Side-chain requirements of a minibinder at an exposed strand of an ATPase domain

An exposed β-strand poses a particular chemical problem for a binder. Its backbone can hydrogen-bond to almost any extended chain, so recognition has to come from side chains that suit the surrounding surface. The target here was a histidine kinase/HSP90-like ATPase domain-containing protein from Actinomycetota, possibly a single domain of it, whose C-terminal strand lay beside a helix bearing both aliphatic and acidic residues.

The target sequence was: MTGADQQDTITLRLPPSRAFADLSRVGLAALLRIHRIDPGDIGDLATSVHEIAREMTGGGSEVVVEFRITDTEIVVDLTGDGRTIRISSPRA

The starting design was a 68-residue minibinder: MIKEIKKELKKQFPNIKGPNLVLIEREAKDGEIYRYLFVSAKKISEEEKEEIKKLLKEKYDIREVIFN

Predicted complex (target, then binder):
């Protein structure tokens, strides 16, 4: 059912086009369902992830989105154009 | 960090129900981390908002706290 040792790290590579930014939101939504995390128990993480993904994919470089789910946190790292932005929310 | 922040807020402001938090960390060019936090919770007083901002800036170096 769920990964007991927290090996659920998922990586997306987004082309440098804002048309693909929404895939980060889709990926997040899928991970929340797999881990049975109620979106109402976390902040508006999906909106923040989408807004930053749109910002970064507009910059002309591929954006690597890494999703990590631990026992206590949901962490999304977006890396592109030589910089990383980290977005996190508690799981509780 | 975010779990510690939630725990601290529930400890110091127990009347705030179920705060939902999103922390964003941007690395500046000089390597300094700029942190801002979105707080979603019902009926936080203006006095509580100022106390929360002060606590989080002093203890966690959070430069901006946005309440919605």
């Amino acid at each position: 059912m769920t990964g007991a040792d927290q090996q659920d790290t998922i990586t997306l590579r987004l082309p440098p086009s804002r048309a693909f930014a929404d895939l980060s939101r889709v990926g997040l939504a899928a991970l929340l369902r797999i881990h049975r995390i109620d979106p109402g128990d976390i902040g508006d993480l999906a909106t923040s992830v989408h807004e930053i993904a749109r910002e970064m994919t507009g910059g002309g470089s591929e954006v690597v989105v890494e999703f990590r789910i631990t026992d206590t946190e949901i962490v999304v790292d977006l890396t592109g154009d030589g910089r990383t932005i980290r977005i996190s929310s508690p799981r509780a | 960090m975010i779990k510690e922040i939630k725990k601290e807020l529930k400890k110091q402001f127990p009347n705030i129900k179920g705060p939902n938090l999103v922390l964003i960390e941007r690395e500046a060019k000089d390597g300094e981390i700029y942190r801002y936090l979105f707080v979603s919770a019902k009926k936080i007083s203006e006095e509580e908002k100022e106390e929360i901002k002060k606590l989080l800036k002093e203890k966690y170096d959070i430069r901006e706290v946005i309440f919605n």

All structures and changes in binding described here were computed, and none was measured experimentally. Each step introduced one or more mutations into the reference, meaning the best design up to that point, and was judged against it.

In the starting model, binder Leu23 and Glu25 paired their backbones with target Ser88 and Arg86. Along the same binder strand, Val22, Ile24 and Arg26 presented their side chains to the target's helix and strand. The binder's first helix lay against target Thr72, Glu73, Ser89 and Pro90.

Step 1 introduced Met1Tyr/Leu23Met. Binder Met1 had only grazed target Glu73, while Leu23 had paired with the backbone of target Ser88. Predicted binding moved sharply downward, and the variant could not be placed reliably on the target. Methionine can make the same backbone hydrogen bonds as leucine, so the contacts offered no clear explanation, and neither mutation could be singled out.

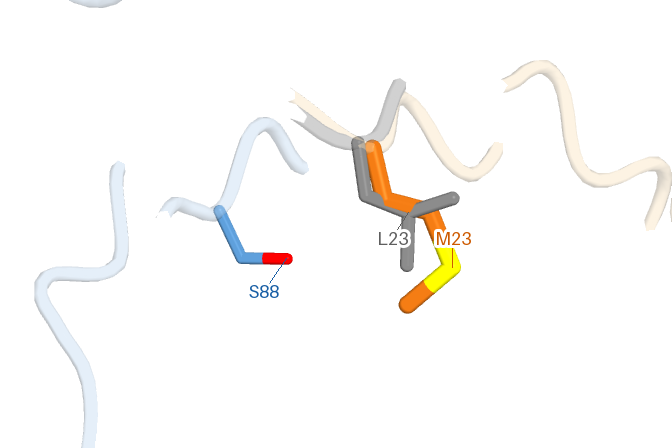
Leu23Met beside target Ser88, with the old side chain in gray, the new one in orange and the target in blue. Dashes in these pictures mark polar contacts in a single prediction; a bond that most other predictions lack is treated as absent in the text.

Step 2 made Ile24Leu, at a binder strand position that had rested on target Ile87. Interaction with the target was predicted to be strongly disfavoured, with no dependable bound arrangement. Because the two residues are isomers of similar hydrophobicity, shape was the likely cause. Isoleucine branches at its β-carbon, which suits a strand and fills the space nearest the backbone differently from leucine.

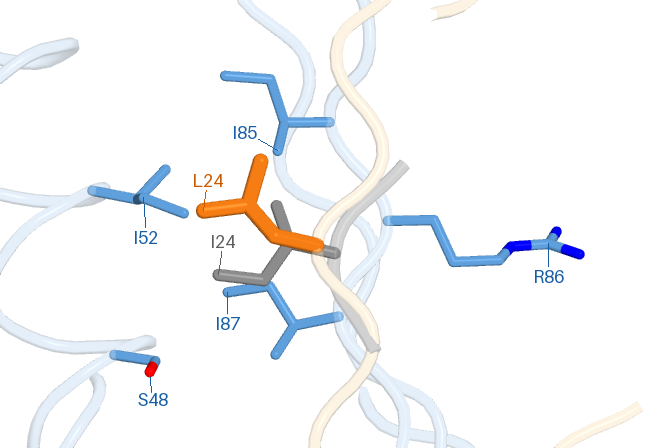
Ile24Leu, laid onto the earlier design's pose, among target Ser48, Ile52, Ile85 and Ile87.

Step 3 tested Arg26Ile. The binder's arginine had formed a salt bridge with target Glu55 and lain against Ile85, close to the like charge of target Arg83. Modelling suggested that the binder lost much of its affinity, and the geometry of the complex became uncertain. Any relief from charge repulsion was apparently outweighed by the loss of a long side chain able to reach the glutamate.

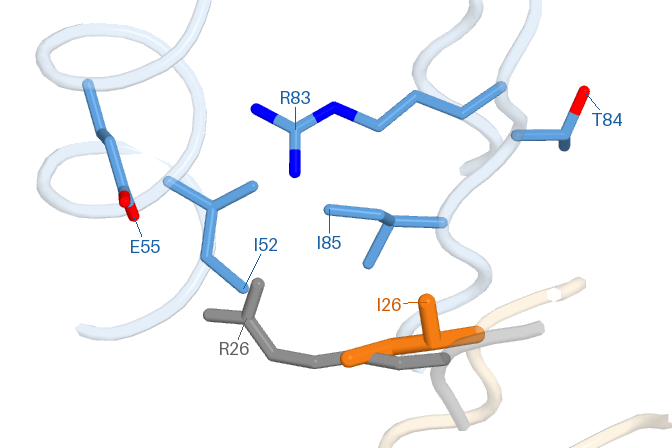
Arg26Ile with target Ile52, Glu55, Arg83 and Ile85.

Step 4, Arg26Lys, put a different cation in place of the arginine that had met target Glu55 and Ile85. The computed verdict was that the change destabilized binding, though less severely than isoleucine had. Lysine still lay against target Ile85 but made no salt bridge. Positive charge alone therefore seemed insufficient, probably because the bridge needed the reach and broad hydrogen-bonding edge of a guanidinium group.

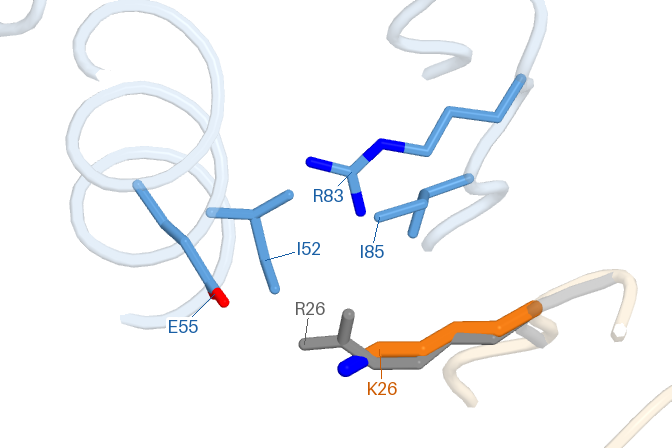
Arg26Lys with target Ile52, Glu55, Arg83 and Ile85.

Step 5 combined Met1Lys/Arg26His, altering both the binder's marginal contact with target Glu73 and its partner for target Glu55. The predicted direction of binding was steeply downward, and no trustworthy complex emerged. Histidine is short and mostly uncharged at neutral pH, which made loss of the salt bridge a plausible cause, although this step alone could not separate the mutations.

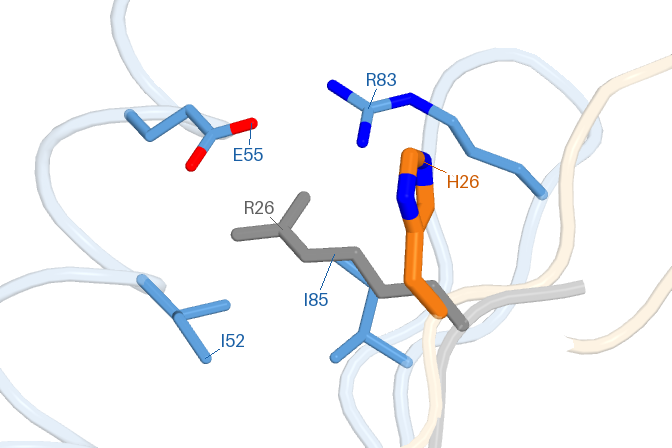
Arg26His, laid onto the earlier design's pose, near target Ile52, Glu55, Arg83 and Ile85.

Step 6 introduced Val22Asn/Glu25Phe. Binder Val22 had sat against target Asp44 and Leu45, and Glu25 had paired with the backbone of target Arg86. Association was expected to be heavily disfavoured, and the binder's position was left unresolved. Asparagine may have weakened both the strand and its nonpolar packing, while phenylalanine removed a negative charge near the target's arginine. Either or both could have been responsible.

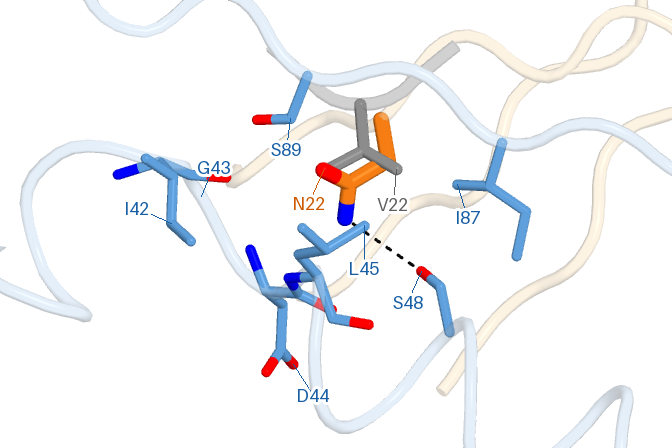
Val22Asn among target Gly43, Asp44, Leu45, Ser48, Ile87 and Ser89.

Step 7 made Ile2His in the binder's first helix, where isoleucine had nestled against target Glu73, Ser89 and Pro90. Modelling indicated a large loss of affinity and gave no credible placement of the binder. A flat, polar imidazole ring was probably a poor fit for a space that had held a branched aliphatic group.

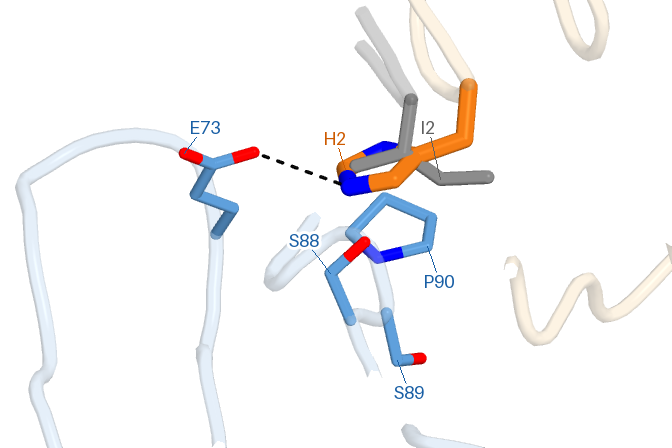
Ile2His with target Glu73, Ser88, Ser89 and Pro90.

Step 8 applied Arg26His alone, again replacing the binder's partner for target Glu55 and Ile85. The mutation was computed to be severely destabilizing for binding, and no new contacts could be assigned with confidence. Histidine was thus sufficient for a loss like that in step 5, without Met1Lys. Together with the isoleucine and lysine variants, it pointed to a specific need for arginine.

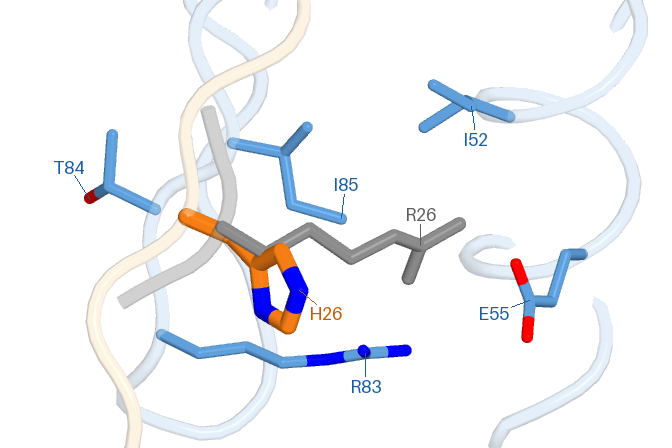
Arg26His with target Ile52, Glu55, Arg83, Thr84 and Ile85.

Step 9, Ile2Val, shortened the binder side chain that had touched target Glu73, Ser89 and Pro90. Predicted binding moved upward, and the variant became the reference. Valine kept those neighbours and added target Ser88. That a smaller residue touched more of the target suggested that trimming one carbon let the helix settle closer, a reading consistent with the result for the bulkier histidine.

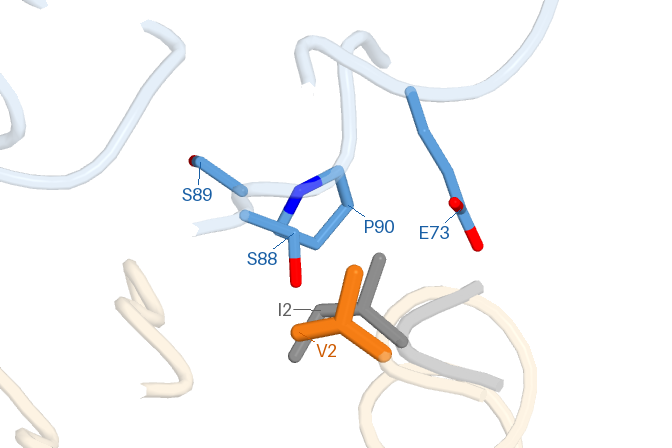
Ile2Val with target Glu73, Ser88, Ser89 and Pro90.

Step 10 added Lys3Glu/Ile24Leu to the new reference, in which binder Lys3 leaned on target Thr72 and binder Ile24 met target Ile52 and Ile87. The interaction was predicted to be greatly disfavoured, with no well-defined complex. Ile24Leu had already produced a large loss alone and could have accounted for this one. A glutamate near target Glu73 might have added repulsion, but its effect was not isolated.

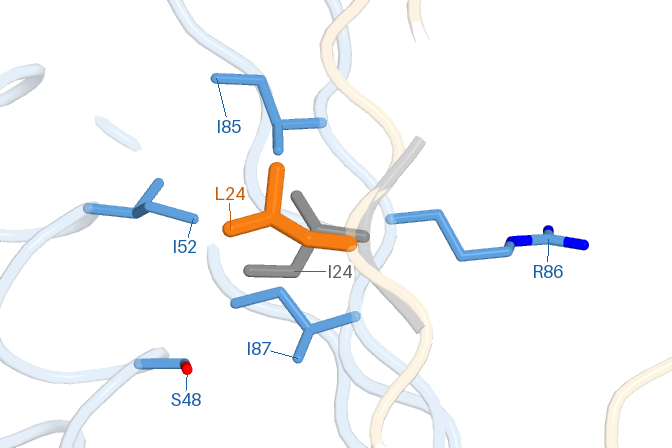
Ile24Leu, superimposed on the earlier design's pose, with target Ser48, Ile52, Ile85 and Ile87.

Step 11 tested Met1Ile, at a binder residue that now made a backbone hydrogen bond to target Glu73. Modelling suggested that the binder lost affinity. The hydrogen bond survived, but binder Asn20 lost its bond to the backbone of target Gly40 and its contact with Ile42, and binder Val22 parted from target Gly43. These distant changes hinted that a branched residue at the terminus had shifted the seating of the whole binder.

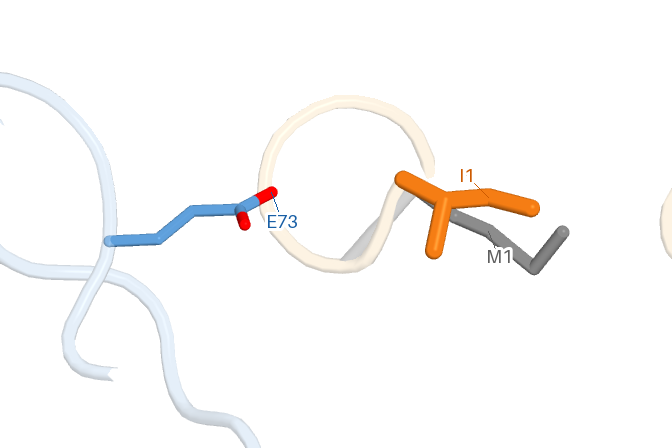
Met1Ile beside target Glu73.

Step 12 made Lys3Tyr, where the binder's lysine had rested on target Thr72. The computed verdict was stabilizing for binding, and the mutation joined Ile2Val in the reference. Tyrosine lay against both Thr72 and Glu73 of the target, and binder Val2 and Tyr3 each gained a backbone hydrogen bond to that glutamate. The ring probably helped seat the start of the helix, where free amide groups suit a carboxylate. This apparently outweighed the loss of contacts from binder Asn20 and Val22 to target Gly40 and Gly43, respectively.

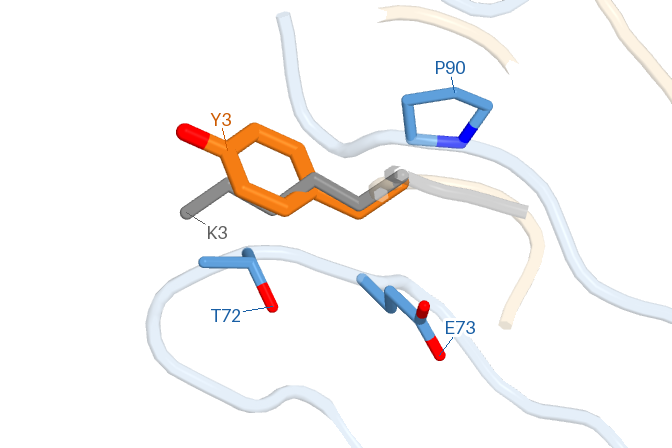
Lys3Tyr with target Thr72, Glu73 and Pro90.

Step 13 introduced Lys43Gly at a binder loop position with no persistent contact to the target. Predicted binding moved in neither direction to any real extent, and the reference was kept. Glycine made no lasting contact either, so the side chain probably mattered little to the interface.

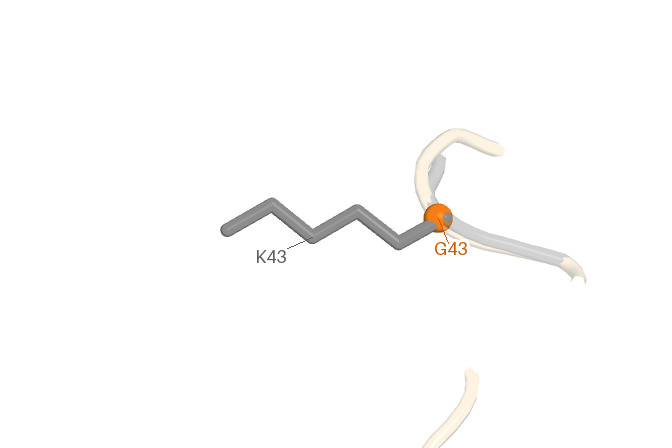
Lys43Gly, with no target residue near enough to be drawn.

Step 14 combined Tyr3Glu/Glu27Ser. Binder Tyr3 had covered target Thr72 and Glu73 and hydrogen-bonded to the latter through its backbone, whereas binder Glu27 had merely brushed target Thr84. Binding was expected to be strongly disfavoured, and no reliable bound structure was obtained. Exchanging the ring for a negative charge beside target Glu73 seemed the likelier cause, though a contribution from Glu27Ser could not be excluded.

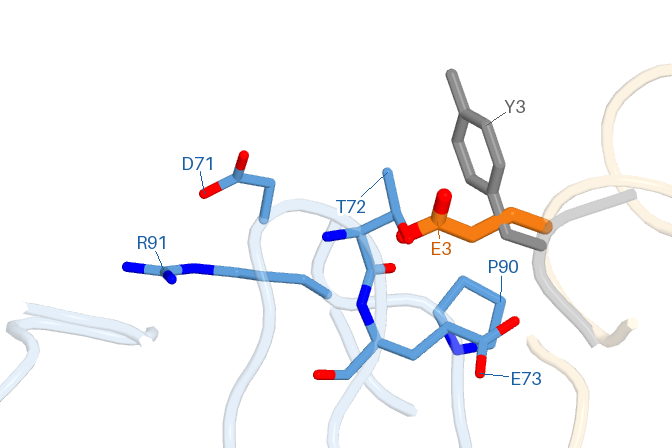
Tyr3Glu, laid onto the earlier design's pose, near target Asp71, Thr72, Glu73 and Pro90.

Step 15 introduced Asn20Arg/Phe38Asn. Binder Asn20 had touched target Gly43, while Phe38, on the binder's second strand, had made no consistent contact. Modelling suggested that the binder gained affinity, and both mutations passed into the reference. Arg20 reached target Asp41 as well as Gly43, and Asn38 came marginally into contact with target Ser48. A cation plausibly suited this acidic stretch of the target, but no salt bridge was seen, and the gain could be assigned only to the pair.

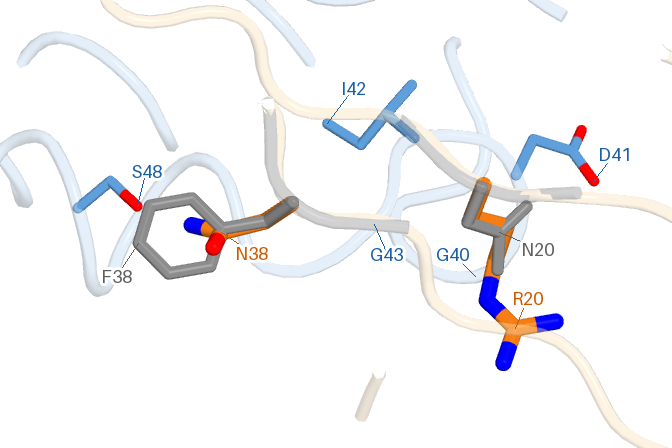
Asn20Arg/Phe38Asn with target Gly40, Asp41, Ile42, Gly43 and Ser48.

Step 16 made Glu27Trp, where the binder's glutamate had skirted target Gly82, Arg83 and Thr84. The change was computed to be roughly neutral for binding and was not carried forward. Tryptophan paired its backbone with target Thr84 and lay against that residue and Arg86. Binder Arg20 left target Gly43 and formed a salt bridge with target Asp44, which also gained a hydrogen bond from binder Ser40, and binder Arg26 was no longer close to target Arg83. These seemingly useful changes did not explain the unchanged outcome.

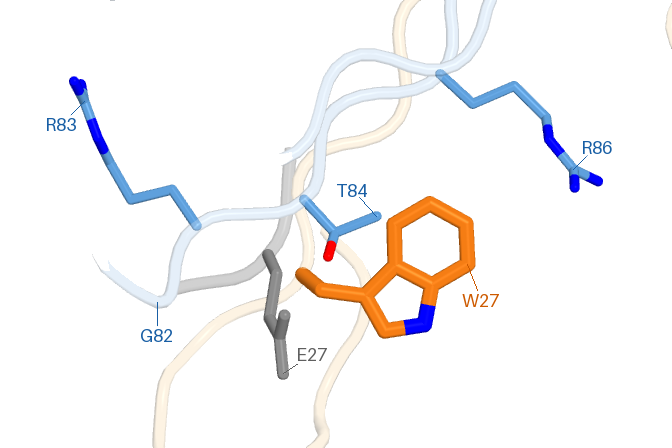
Glu27Trp with target Gly82, Arg83, Thr84 and Arg86.

Step 17 tested Val2Ser/Val22Tyr. Binder Val2 had contacted target Glu73, Ser88, Ser89 and Pro90, and binder Val22 had lain on target Asp44 and Leu45. Predicted binding showed no clear movement, so the reference stood. Ser2 kept the backbone hydrogen bond to target Glu73 and added one from its side chain. Tyr22 extended its packing to target Gly43, Ser48 and Ser89, hydrogen-bonding to Ser48. Meanwhile, binder Arg20 shifted from target Gly43 to Ile42, and binder Glu4 approached the like charge of target Glu73. Gains and costs may have cancelled, but the separate effects of the mutations remained unknown.

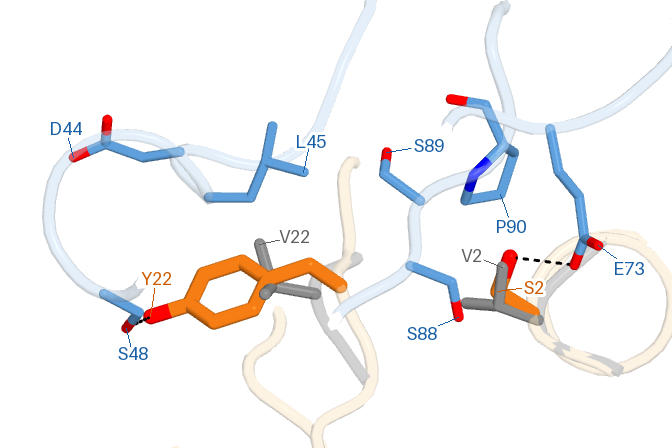
Val2Ser/Val22Tyr with target Asp44, Leu45, Ser48, Glu73, Ser88, Ser89 and Pro90.

The best design overall was the reference established at step 15, which carried Ile2Val/Lys3Tyr/Asn20Arg/Phe38Asn. It was predicted to bind far better than the starting design, and its interface was modelled with confidence.

Its sequence was: MVYEIKKELKKQFPNIKGPRLVLIEREAKDGEIYRYLNVSAKKISEEEKEEIKKLLKEKYDIREVIFN

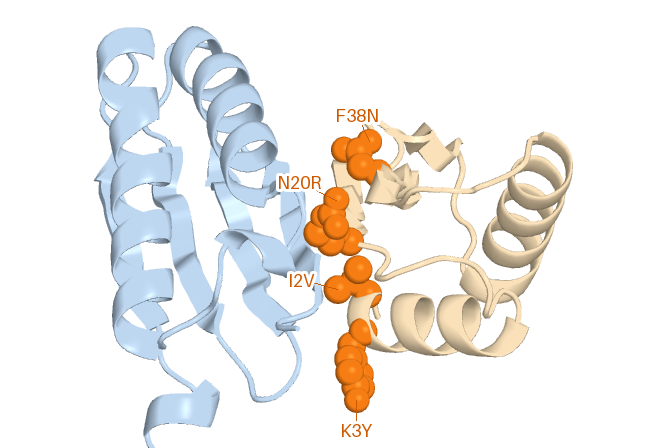
The whole final complex, with the target in pale blue, the binder in pale orange and the side chains that differ from the start as orange spheres.

Taken together, the predictions favoured a binder strand paired through positions 23 and 25 with target Ser88 and Arg86, and supported by binder Leu21 against target Ser89 and Pro90. Its clearest side-chain preferences were the β-branched Ile24, which finally rested on target Ile52, and Arg26, which spanned target Ile85 and bridged to Glu55. Binder position 22 was served by valine against target Asp44 and Leu45, with tyrosine tolerated in the company of Ser2. Arg20 near the target's acidic helix was favoured jointly with Asn38.

At the start of the binder's first helix, the predictions favoured backbone hydrogen bonds to target Glu73, with methionine at position 1, a compact valine at position 2 and tyrosine at position 3. They argued against isoleucine at position 1, histidine at position 2, leucine at position 24 and every replacement tried for Arg26, including lysine. Glutamate at position 3, Met1Tyr/Leu23Met and Val22Asn/Glu25Phe were also suspect, although the evidence came only from paired mutations. On this target, a seemingly conservative exchange could cost much of the predicted binding, and additional contacts did not by themselves improve it.